User: How does this 82-residue minibinder sit on its target, an SCP2 domain-containing protein from Hyphomicrobiaceae?

Target: MCSSGDPINVIEKLQNLVNDDAALVNRGRWMSADMLLQIGDTGHLVEIRKGRIENVSPANVYVTPYDFKIRGTEEAWQEFWKPLPKPRHHDIIALIREGKMQMEGNIEMAMANFLTLKLMLEKPRKVGGAS

Starting design: MESYEEIYRELEELIQFFIEFLKSSPDRKKSLKNFLREFDEFVKNSPYSGEFFQLFLDIARENGLDINEVKRVYAEVVEEQQ

This is the structural model for those sequences.
Amino acid sequence: MCSSGDPINVIEKLQNLVNDDAALVNRGRWMSADMLLQIGDTGHLVEIRKGRIENVSPANVYVTPYDFKIRGTEEAWQEFWKPLPKPRHHDIIALIREGKMQMEGNIEMAMANFLTLKLMLEKPRKVGGAS
Amino acid sequence: MESYEEIYRELEELIQFFIEFLKSSPDRKKSLKNFLREFDEFVKNSPYSGEFFQLFLDIARENGLDINEVKRVYAEVVEEQQ
Repeated sequence: MCSSGDPINVIEKLQNLVNDDAALVNRGRWMSADMLLQIGDTGHLVEIRKGRIENVSPANVYVTPYDFKIRGTEEAWQEFWKPLPKPRHHDIIALIREGKMQMEGNIEMAMANFLTLKLMLEKPRKVGGAS
Repeated sequence: MESYEEIYRELEELIQFFIEFLKSSPDRKKSLKNFLREFDEFVKNSPYSGEFFQLFLDIARENGLDINEVKRVYAEVVEEQQ
């Protein structure tokens, strides 16, 4: 149950969900980055090369090198991945503005690719969601 | 995401968020060019691409950005991506 389940399980499925969407991979082809997804104190390093996710692995959020990180509570990620999230939880932008998620590190790199990042992170919602 | 209204709403939110970031960017022209590259890739095959860029210009103008510079940077992006 990707969209309403354990966020760690969602992140582990992200590689196939993104890479199987050829249009998304192509439009994201300008992005190569090591993105750290942090859920509470748990982290996963998502290695992106030319729009493809090449690897997703558990990571120590305090020592693992990364280009940029998106950090949130387990509850924030769970709500974000629901098929029909609560108002102001539907979008990473809204969650950052409310302080429920934070973006850290190379913010320039993240913002240069932010639309692609949104679409990548939203992939699990469409698979498990009402839409 | 298929409807014009859904795309417009998402772009409006994204553009506002980006322009807020741009105010604190250490290299505003580089930030602008990188974002517009992704923006163009997202909109270039839409029959509404002109309206989406006008949305960017409207928000940029409201935030005091140099509109002529934005247009010049976007033209560079479009030429590079042919």

Advisor: The structures and outcomes here are computed, not measured, and real binding may differ. The binder's first helix lays L14, F17, F18 and F21 on a hydrophobic target patch that includes I93, M111, F114 and L115. On its second helix, E38 hydrogen-bonds to the target backbone from F114 to T116. Binder E20 and E41 form salt bridges with target R97 and R29, respectively.

User: With that as the parent sequence, what do F35L and E38R do together?

Advisor: Binder F35 grazes target M111 and A112, while E38 makes those backbone hydrogen bonds. Predicted affinity is far lower, and the mutant has no reliable placement. Arginine probably cannot replace glutamate as a hydrogen-bond acceptor, though either substitution could be responsible.

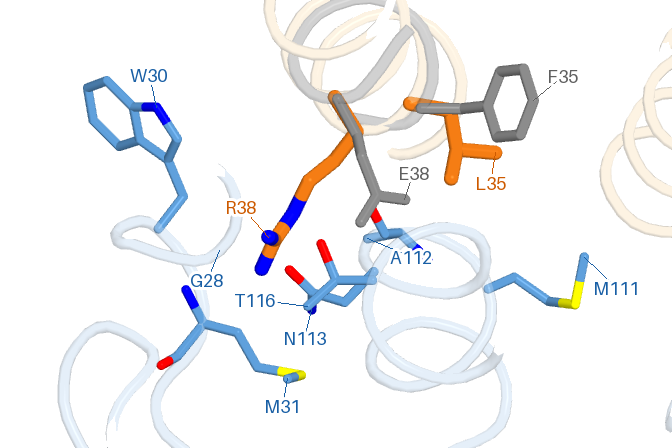
F35L and E38R overlaid on the parent's pose near target M111, A112 and T116, with old side chains gray, new ones orange and target residues blue. Dashes in these pictures mark polar contacts in a single prediction; the description keeps to bonds found in a majority of the models.

User: What about F42E?

Advisor: Binder F42, on helix 2, rests against target L115. Predicted affinity is about the same, so the parent sequence stays. Glutamate still touches L115 and gains a salt bridge to target R27, perhaps offsetting the lost ring.

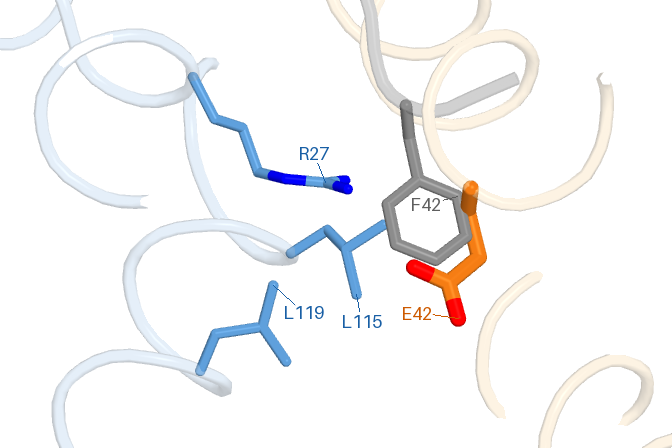
F42E beside target R27, L115 and L119.

User: And F35Y?

Advisor: Binder F35 only skims target M111 and A112. The mutant matches the parent in silico and is not kept. Tyrosine settles against M111, but gains and losses elsewhere may cancel, with binder E38 losing a hydrogen bond to target T116.

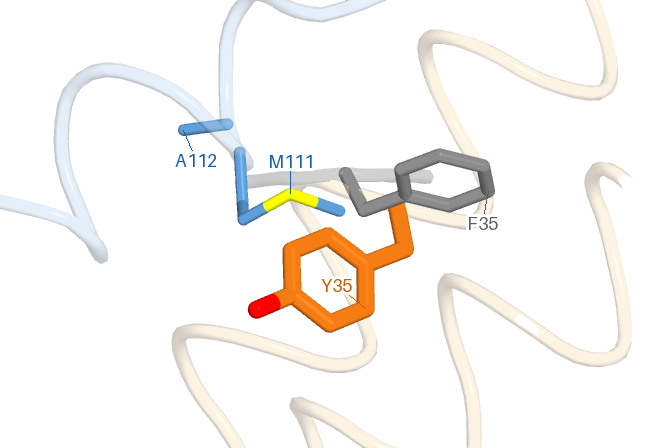
F35Y with target M111 and A112.

User: What happens with E41Q?

Advisor: Binder E41 pairs with target R29. Neutralizing it is expected to leave affinity much the same, so E41 stays. Glutamine merely brushes target R27, though a new salt bridge from binder E10 to target K118 may compensate.

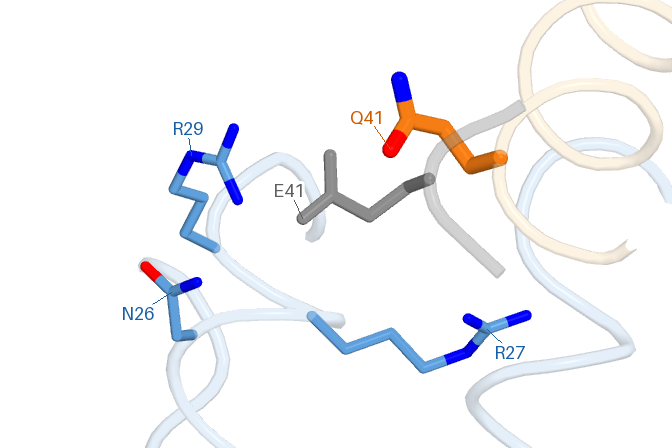
E41Q near target N26, R27 and R29.

User: How about L14E with F17I?

Advisor: Both binder residues touch target I93 and F114; L14 also reaches L115, and F17 reaches I96 and M111. The pair is predicted to destabilize the complex severely, leaving no dependable pose. Burying a charge and removing a broad ring could each contribute.

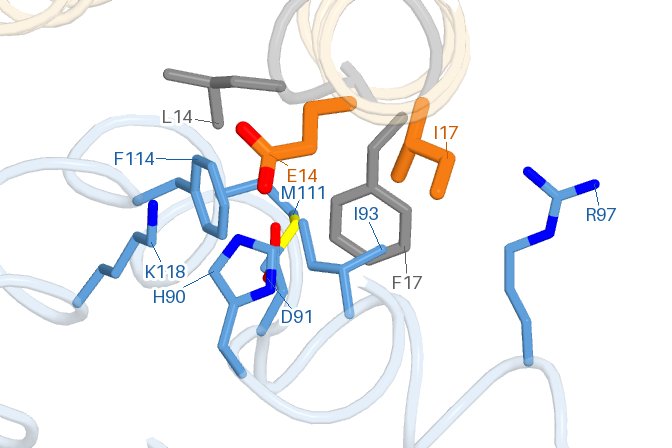
L14E and F17I among target I93, M111 and F114.

User: And F21Y with R37L?

Advisor: Binder F21 lies against target I107, E108 and M111, and binder R37 against target W30. Predicted binding hardly changes, and neither substitution is kept. Tyrosine retains the packing and hydrogen-bonds to E108, while leucine loses W30, possibly an even trade.

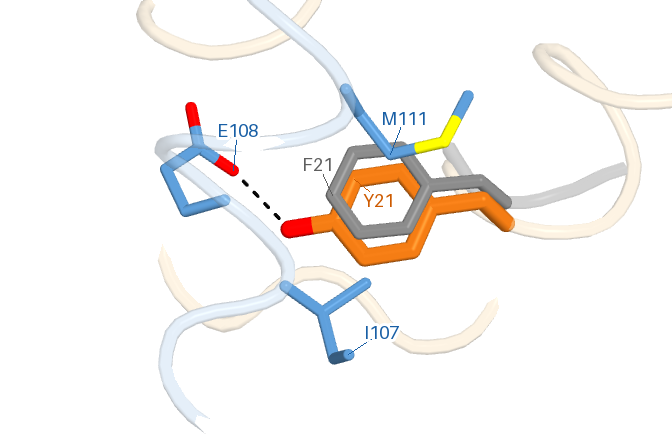
F21Y against target I107, E108 and M111.

User: What does E10M do?

Advisor: Binder E10, on helix 1, makes only glancing contact with target K118. The substitution is predicted to strengthen binding and enters the parent sequence. Methionine lies against target L115 and K118, probably extending the hydrophobic interface along the lysine's carbon chain.

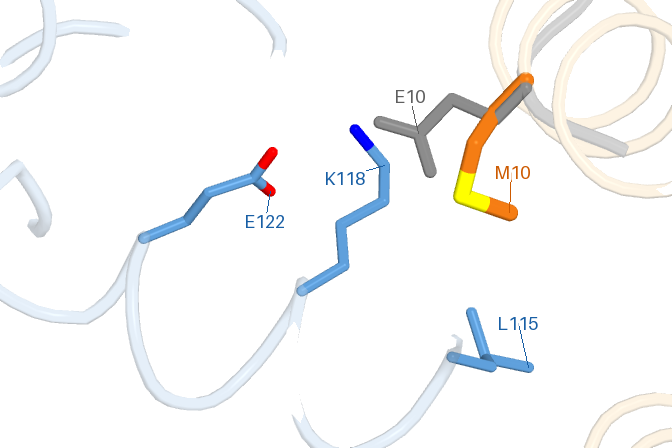
E10M near target L115, K118 and E122.

User: What about F21L?

Advisor: The ring of binder F21 covers target I107, E108 and M111. Leucine is expected to reduce affinity sharply, and the mutant cannot be placed with confidence. Since tyrosine is tolerated in the earlier pair, this site seems to need a large aromatic side chain.

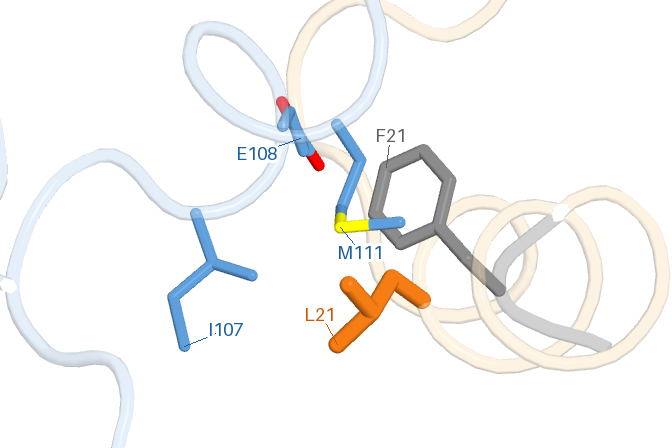
F21L with target I107, E108 and M111.

User: And E41Y?

Advisor: Binder E41 still holds its salt bridge to target R29. This mutant underperforms in silico. Tyrosine trades the bridge for packing against target R27. Glutamine also loses the bridge without a clear cost, so the ring's bulk may be part of the problem.

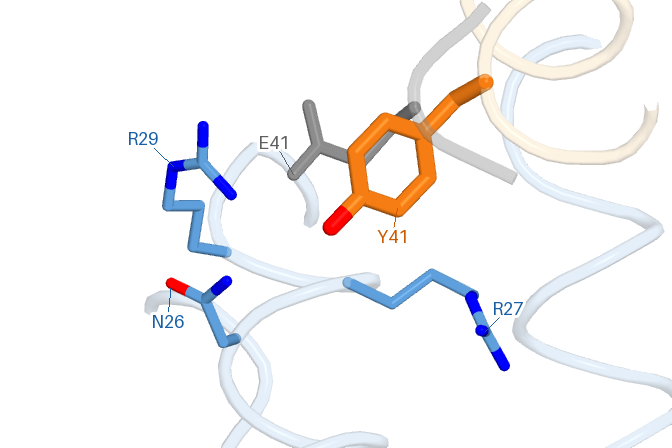
E41Y beside target N26, R27 and R29.

User: How does L14V fare?

Advisor: In the current parent, binder L14 contacts target F114 and L115. Predicted affinity is much higher with valine, which is carried forward alongside M10. V14 keeps both contacts and adds target K118, while binder L11 and F35 now reach target L115. The shorter side chain may let the helices seat more closely.

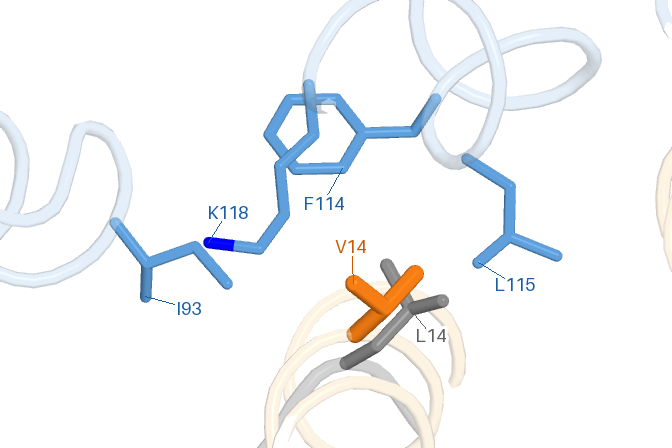
L14V among target I93, F114, L115 and K118.

User: What about E38P plus F42E?

Advisor: Binder E38 hydrogen-bonds to the target backbone, and F42 now leans on target R27 and L119. Together the substitutions are predicted to weaken binding greatly. Proline loses the hydrogen bonds and only grazes the target, while E42 pairs with R27 and touches target L115 instead of L119. Either loss might matter.

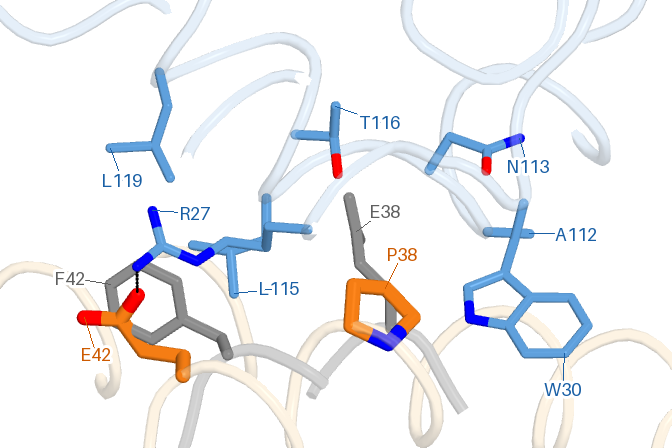
E38P and F42E near target R27, W30, L115, T116 and L119.

User: And E41A plus F42E?

Advisor: Both binder residues touch target R27, with E41 also bridging to target R29 and F42 reaching target L119. Predicted affinity is again far lower. Alanine keeps only the R27 contact, and E42 forms a salt bridge there but leaves L119. The shared F42E is a plausible cause.

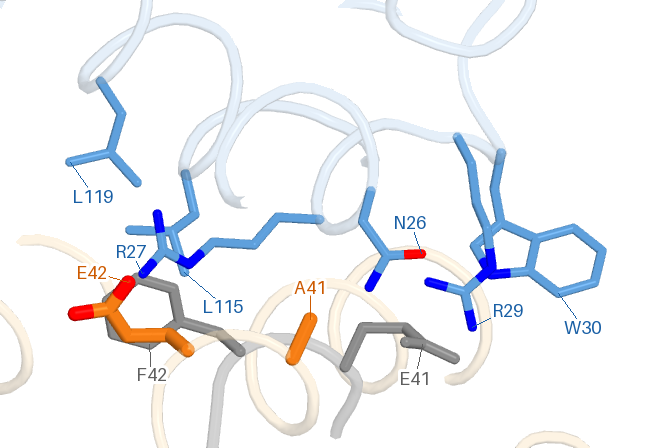
E41A and F42E with target R27, R29, L115 and L119.

User: What does F42E do alone in this parent?

Advisor: Binder F42 spans target R27 and L119. Replacing it is predicted to destabilize the complex markedly, although glutamate forms a salt bridge with R27. The same substitution is neutral in the starting design, so the ring apparently matters more once it reaches L119.

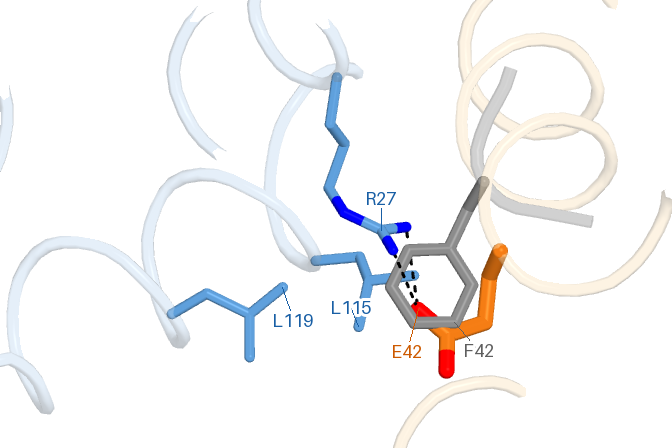
F42E near target R27, L115 and L119.

User: How about Q81L?

Advisor: Binder Q81, on helix 4, lightly touches target W30. Expected affinity is essentially unchanged, and Q81 stays. Leucine does rest on W30, but this contact may be too peripheral to count.

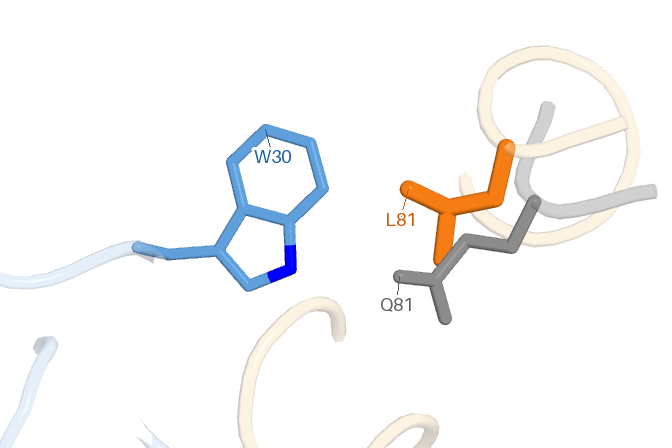
Q81L beside target W30.

User: And E38Y with F39V?

Advisor: Binder E38 hydrogen-bonds to target F114 through T116, and its neighbor F39 skims target L115. The mutant underperforms badly in silico, with no trustworthy pose. Tyrosine may crowd the backbone site, or valine may loosen the binder's own core; the effects cannot be separated.

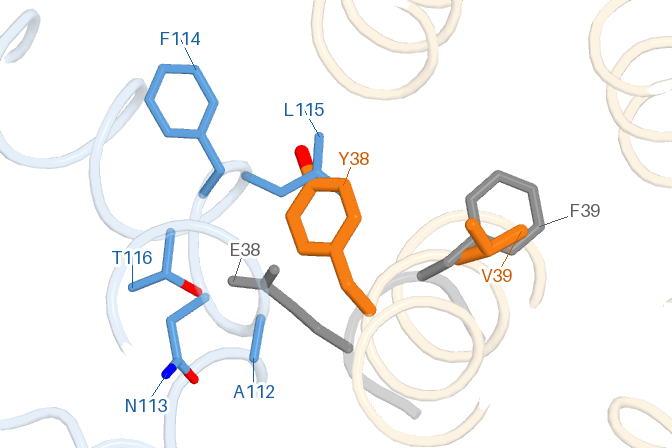
E38Y and F39V overlaid on the parent's pose near target A112 through T116.

User: What about K33Y with E38P?

Advisor: Binder K33, on helix 2, has no lasting target contact, while E38 has its backbone hydrogen bonds. The pair is expected to enhance affinity, and both join the parent sequence. Y33 makes no steady contact either, and P38 exchanges the hydrogen bonds for packing against target W30. Binder F35 shifts from target L115 to A112, and binder K44 no longer sits near the like-charged target R29. A small adjustment of helix 2 might explain the gain, but neither substitution can be credited alone.

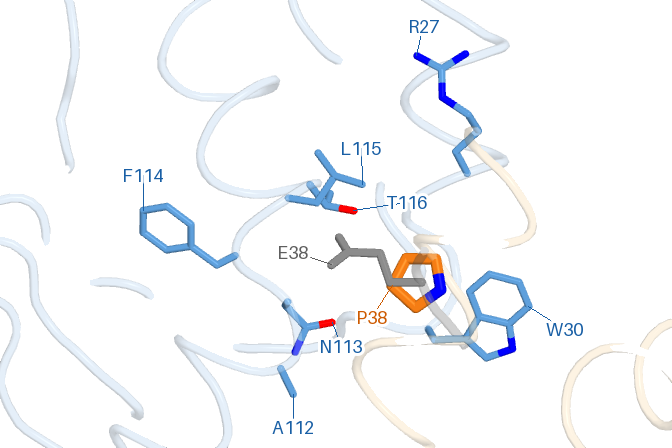
E38P with target R27, W30 and A112 through T116.

User: What does F17L do?

Advisor: Binder F17 nestles among target I93, I96, M103, M111 and F114. Leucine is predicted to weaken binding substantially. It reaches only I93 and M111, which suggests that it underfills the pocket.

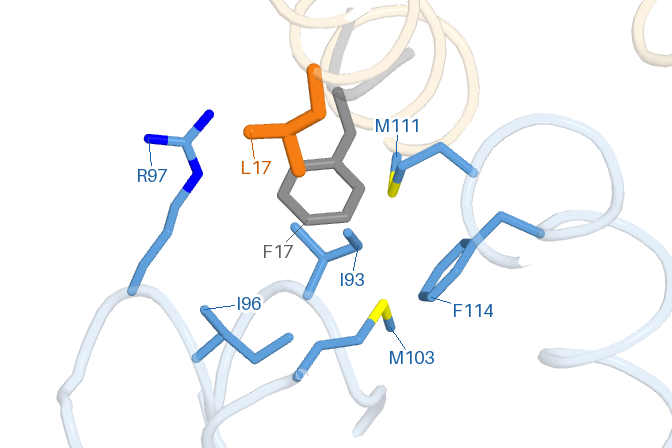
F17L among target I93, I96, M103, M111 and F114.

User: And F17L with E41K?

Advisor: Binder F17 fills that pocket, while E41 hydrogen-bonds to target N26, touches R27 and W30, and pairs with R29. Predicted affinity is far lower, and no convincing pose emerges. Lysine may repel the target arginines, but F17L is already costly alone, so its share is unclear.

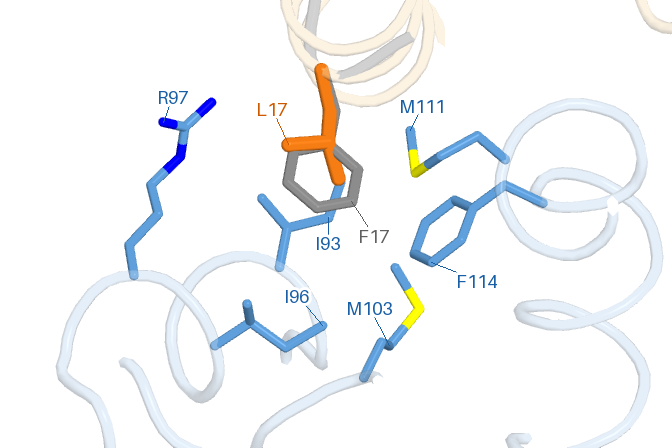
F17L overlaid on the parent's pose near target I93, I96, M103, M111 and F114.

User: Which design comes out best, and what does this target want?

Advisor: The best carries E10M, L14V, K33Y and E38P. It far outperforms the starting design in silico, with a confidently predicted interface.

Final design: MESYEEIYRMLEEVIQFFIEFLKSSPDRKKSLYNFLRPFDEFVKNSPYSGEFFQLFLDIARENGLDINEVKRVYAEVVEEQQ

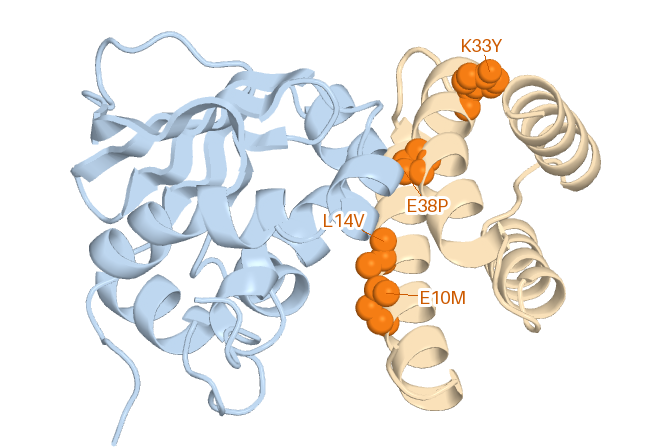
The final complex, with the target pale blue, the binder pale orange and side chains that differ from the start as orange spheres.

The predictions favor large aromatic side chains at binder positions 17 and 21, over the hydrophobic patch around target M111. Beside them, they favor a compact valine at 14 and a nonpolar methionine at 10, both against target L115 and K118.

On helix 2, they favor phenylalanine at 42, against target R27, L115 and L119, and glutamate at 41 facing target R29, though glutamine is tolerated there in the starting design. Binder position 38 suits either a glutamate that accepts backbone hydrogen bonds or, in the company of Y33, a proline against target W30.

They argue against leucine at binder position 17 or 21, tyrosine at 41, and glutamate at 42 once that position reaches target L119. A charge at 14 and arginine or tyrosine at 38 also look risky, although that evidence comes only from double mutants.